# Editing a nanobody against a Spirulina CdiI immunity protein

The target is a CdiI immunity protein domain-containing protein from Spirulina.

Target sequence: MSLPPEYESLYSFLCAEFAEADLEGLTDEAVLLNCLEPQLQQWHRTVITQGKAALAAEPFPWEAIADYANRYFETEMEARAWLTQVLNGLEQHLESSY

Starting nanobody, numbered sequentially: DVQLVESGGGLVQPGGSLRLSCAASGDISSFLMMGWYRQAPGKQRELVATIFRDGAAKYADSVKGRFTISRDNAKNTVYLQMNSLRPEDTAVYYCNARAHRDSGGIESYWGQGTLVTVSS

All structures and binding effects here come from computation rather than measurement.

## F52E

Q: Is F52E predicted to disrupt association with the target?

A: Yes, severely. The binder's F52, in CDR2, rests against target S12, A16 and W43. Glutamate yields no reliable pose, perhaps because a charge is costly to bury in this largely nonpolar patch. The starting sequence remains the working design.

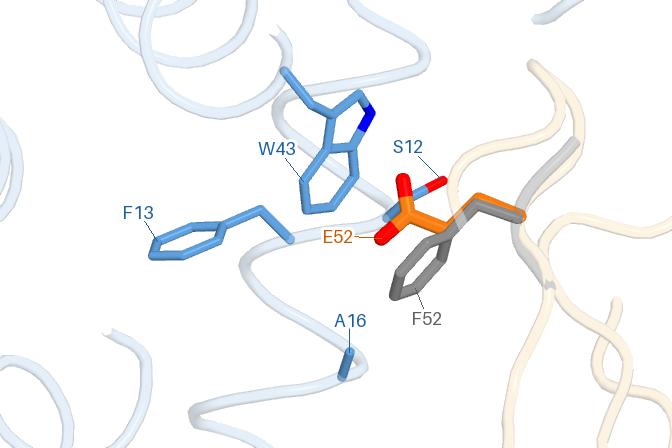
F52E is overlaid on the earlier pose, with the old side chain gray, the new orange, and target S12, A16 and W43 blue. These views use one predicted model apiece and draw its polar contacts as dashes; the text counts only contacts that most of the models share.

## D54V, A56I and G105I

Q: Can this mutant out-bind the working design in the model?

A: No, it roughly ties and is set aside. In CDR2, V54 trades hydrogen bonds to target S9 and W43 for contact with E8, while I56 meets W43 as alanine did. CDR3's I105 finds no steady partner.

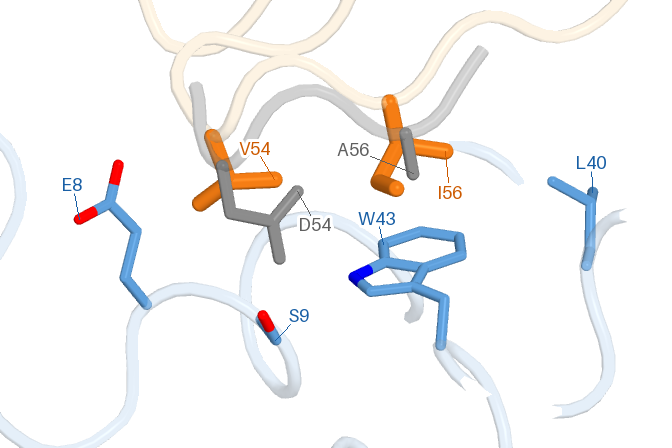
D54V and A56I appear with target E8, S9 and W43.

## F52Y, R98Y and I106F

Q: Would these edits be worth keeping for predicted binding?

A: No, it declines sharply, with no dependable pose. Tyrosine cannot reproduce the salt bridge from CDR3's R98 to target E20. Added bulk at binder positions 52 and 106 might also crowd target A16 and C15, but the effects cannot be separated.

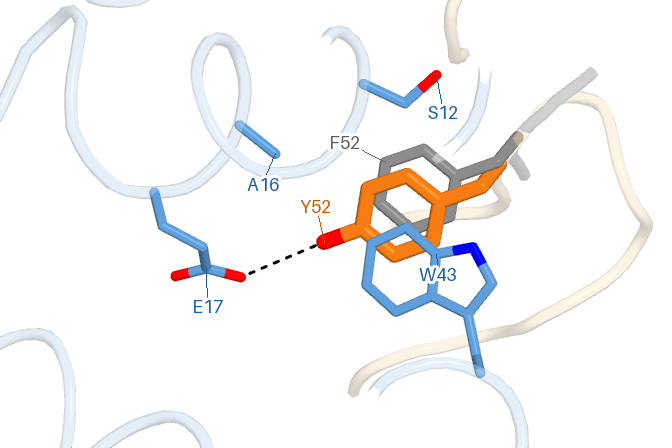
F52Y appears with target S12, A16 and W43.

## H100L

Q: How does predicted affinity change with H100L?

A: It falls, and histidine stays. CDR3's H100 lies against target Y68, whereas the leucine mutant cannot be placed confidently. Histidine's flat, polar ring may suit that tyrosine better than a branched hydrocarbon does.

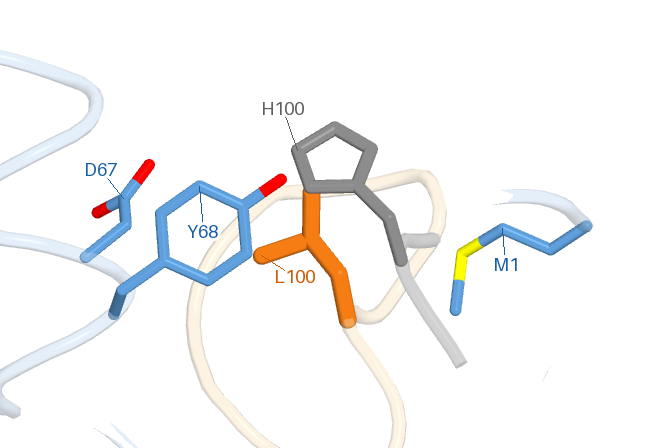
H100L appears with target D67 and Y68.

## M33F

Q: Does M33F make a better or worse predicted binder?

A: A better one, which becomes the working design. In CDR1, F33 keeps methionine's contacts with target C15 and A16 but loses S12. A stiffer hydrophobic side chain may fit this helix face well. Elsewhere, the binder's G105 backbone gains a hydrogen bond to target D67, while R98 lets go of C15.

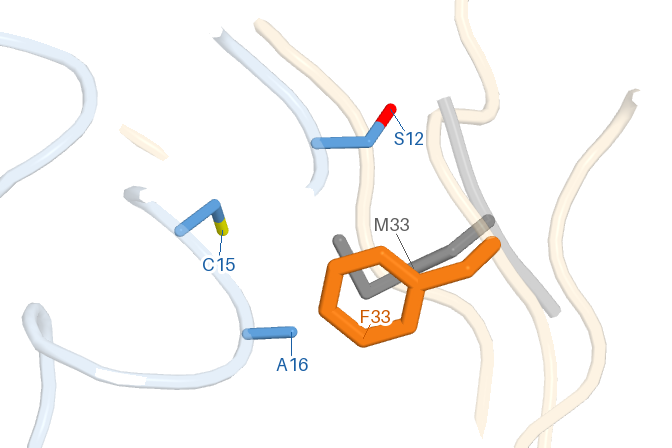
M33F appears with target S12, C15 and A16.

## L32P, F52V and R53S

Q: Are these edits expected to disrupt association?

A: No, they promote it and are carried forward together. CDR1's P32 retains target C15 and Y68 and adds L3. V52 stays nonpolar against S12 and W43, giving up A16. CDR2's S53 exchanges arginine's salt bridge with E8 for hydrogen bonds to E8 and S12. The smaller residues may let the loops sit closer.

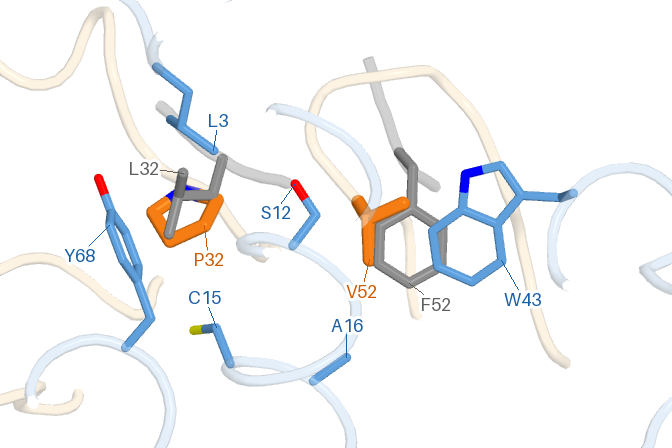
L32P and F52V appear with target L3, S12, C15, W43 and Y68.

## K58L, R98I and G105R

Q: Can this mutant out-bind the working design, as modelled?

A: No, it falls far short, lacks a credible pose and is dropped. CDR2's K58 and CDR3's R98 form salt bridges with target E17 and E20, which hydrophobic replacements cannot make. Arginine at binder position 105, near target D67, evidently does not compensate.

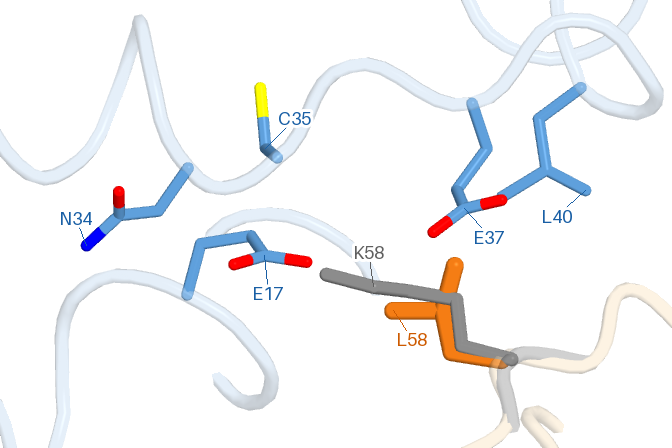
K58L is overlaid on the earlier pose beside target E17, E37 and L40.

## F31V, S53V and A56L

Q: Would adopting these edits pay off in predicted binding?

A: No, it declines steeply. V53 touches target L3 and E8 but forfeits serine's hydrogen bonds, a plausible cause. L56 adds target L40 to its W43 contact, and CDR1's V31 loses phenylalanine's faint touch on L3.

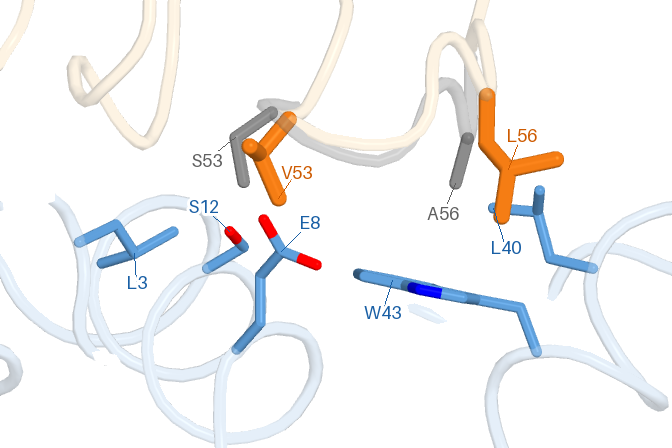
S53V and A56L appear with target L3, E8, S12, L40 and W43.

## S30N

Q: What does S30N do to predicted affinity?

A: It holds about steady, so serine stays. This CDR1 position shifts its contact from target M1 to S2. The target's chain end is probably flexible enough to accept either small polar residue.

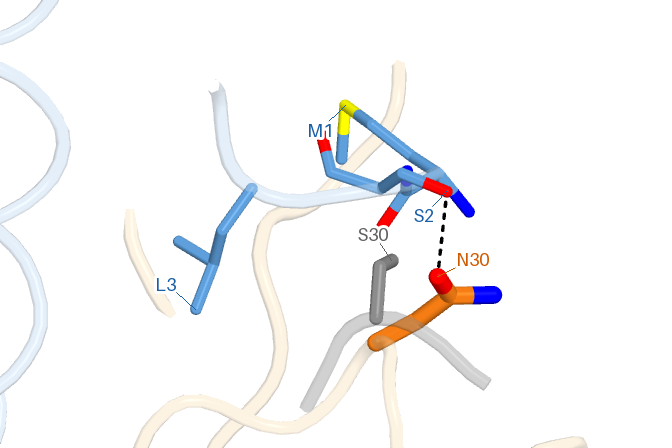
S30N appears with target M1, S2 and L3.

## D102P, G104Y and I106V

Q: Do these CDR3 edits make a better or worse binder in the model?

A: A better one, and the new working design. V106 keeps isoleucine's contacts with target C15, A19, Y68 and N70 and adds a backbone-to-backbone hydrogen bond with D67. The binder's H100 and S103 gain hydrogen bonds to target Y68 and D67, respectively. P102 and Y104 only graze the target, though proline may stiffen the loop and removes a negative charge near D67. No single edit can be credited.

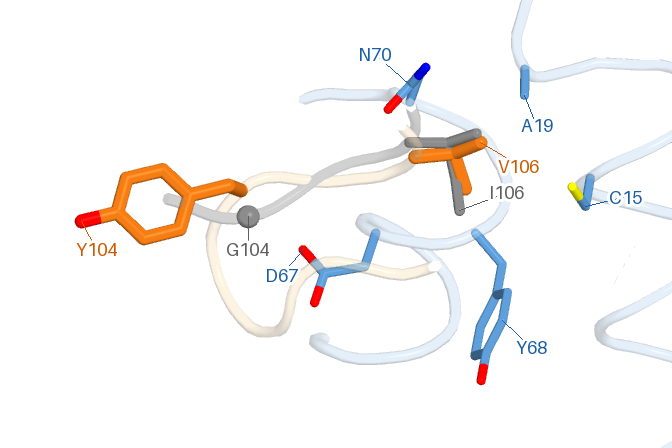
I106V and G104Y appear with target C15, A19, D67, Y68 and N70.

## R98G, Y104E and S108D

Q: Are these edits predicted to disrupt association?

A: Yes, badly, leaving no trustworthy pose, so they are discarded. Glycine removes R98's salt bridge to target E20 and its hydrogen bonds to the C15 and A16 backbone. CDR3's S108 also hydrogen-bonds to E20, which would likely repel aspartate. E104 adds another acid near target D67.

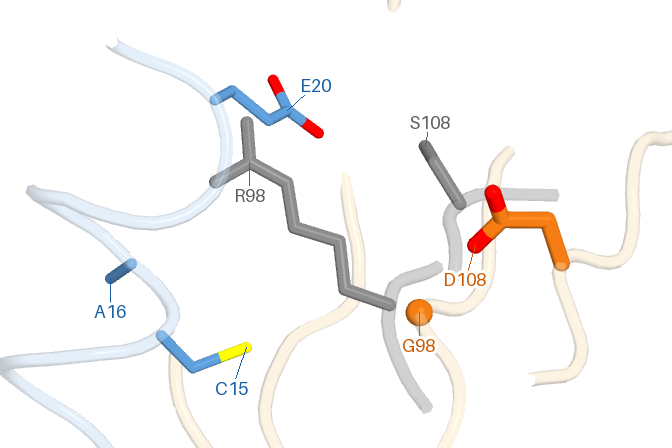
R98G and S108D appear with target C15, A16 and E20.

## D54F, K58R and H100Y

Q: Is this mutant expected to out-bind the working design?

A: No, it falls well short, and its placement is uncertain. Phenylalanine cannot make D54's hydrogen bonds to target S9 and W43, and tyrosine may not reproduce H100's to D67 and Y68. R58 preserves the charge facing target E17. All are larger, so crowding is possible.

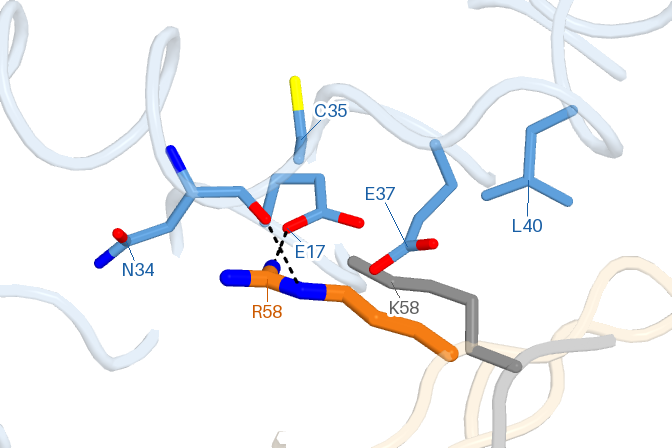
K58R appears with target E17, E37 and L40.

## D54H, R98Y and Y104K

Q: Are these edits worth keeping for modelled binding?

A: No, it drops heavily, without a convincing pose. H54 removes an acid near target E8 and K104 brings positive charge near D67, both seemingly helpful. Losing R98's hold on target E20 and the helix backbone may outweigh them.

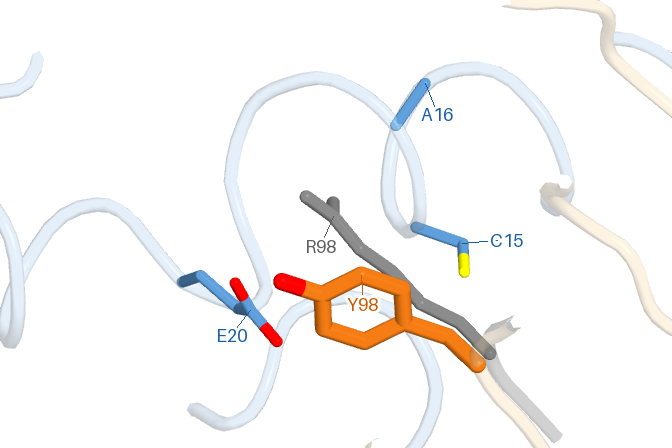
R98Y is overlaid on the earlier pose beside target C15, A16 and E20.

## S53Y, Y59S and P102A

Q: Where does predicted affinity go with these edits?

A: It falls a long way, and the working design stands. Y53 leans on target L3 and E8 instead of hydrogen-bonding to E8 and S12, and neighbouring D54 loses some contact. Neither CDR2's S59 nor A102 steadily touches the target, though either could alter loop shape.

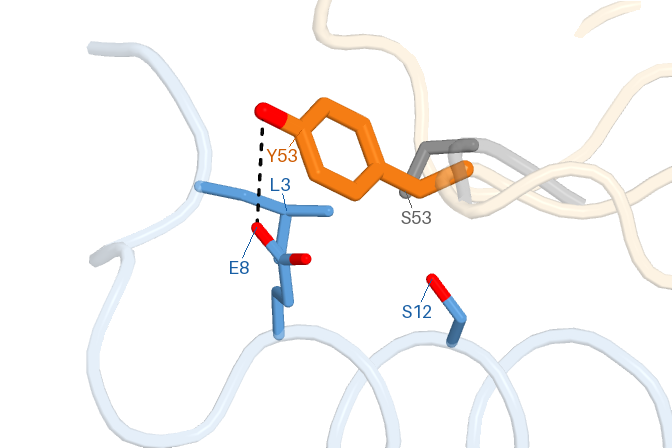
S53Y appears with target L3, E8 and S12.

## F33T, Y104H and G105H

Q: Do these edits give a better or worse predicted binder?

A: A much worse one, which is not kept. T33 only brushes the helix where F33 presses on target A16, suggesting too little hydrophobic bulk. H104's backbone bonds to target D67 and H105 bonds to N70, but the binder's bonds to D67 from positions 100 and 105 disappear.

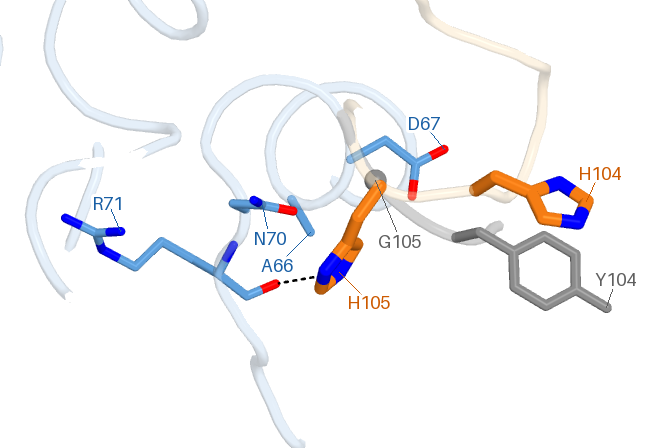
G105H and Y104H appear with target D67 and N70.

## S53L, Y104S and S108F

Q: Do these edits disrupt the modelled association?

A: Yes, greatly, so they are left behind. L53 and F108 replace hydrogen bonds to target E8, S12 and E20 with nonpolar contact, probably a poor trade beside acidic groups. S104 skims target D67, and the binder's G105 loses its bond there.

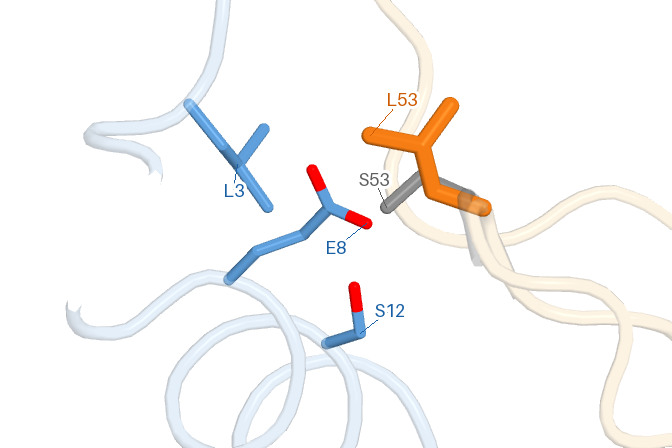
S53L appears with target L3, E8 and S12.

## F33L

Q: Can F33L out-bind the working design in the prediction?

A: No, it about ties, and phenylalanine stays. Leucine covers target A16 too, suggesting that this position needs no aromatic ring.

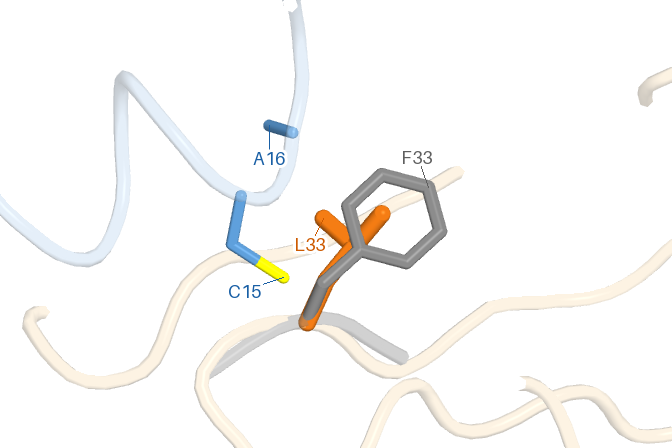
F33L appears with target C15 and A16.

## What the target wants

The best design carries L32P, M33F, F52V, R53S, D102P, G104Y and I106V. It is predicted to bind far better than the start, with a confidently modelled interface.

Final sequence: DVQLVESGGGLVQPGGSLRLSCAASGDISSFPFMGWYRQAPGKQRELVATIVSDGAAKYADSVKGRFTISRDNAKNTVYLQMNSLRPEDTAVYYCNARAHRPSYGVESYWGQGTLVTVSS

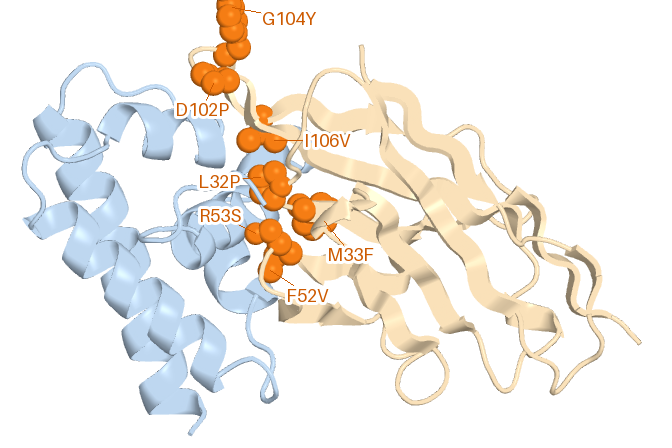
The final complex shows the target pale blue, the binder pale orange and the changed side chains as orange spheres.

The predictions favor a nonpolar centre, with binder P32, F33, V52 and V106 covering target L3, C15, A16, A19, W43 and Y68. Position 33 accepts phenylalanine or leucine, while 52 appears to reject an acid.

Around that centre, they favor positive K58 and R98 facing target E17 and E20, small hydrogen-bonding S53 and S108, and H100 against Y68, with the CDR3 backbone bonding to target D67 and N70.

They argue against replacing R98 or H100, or putting larger hydrophobic residues in place of S53. The evidence for R98, S53, K58 and S108 comes only from combined edits, so their individual importance remains an inference.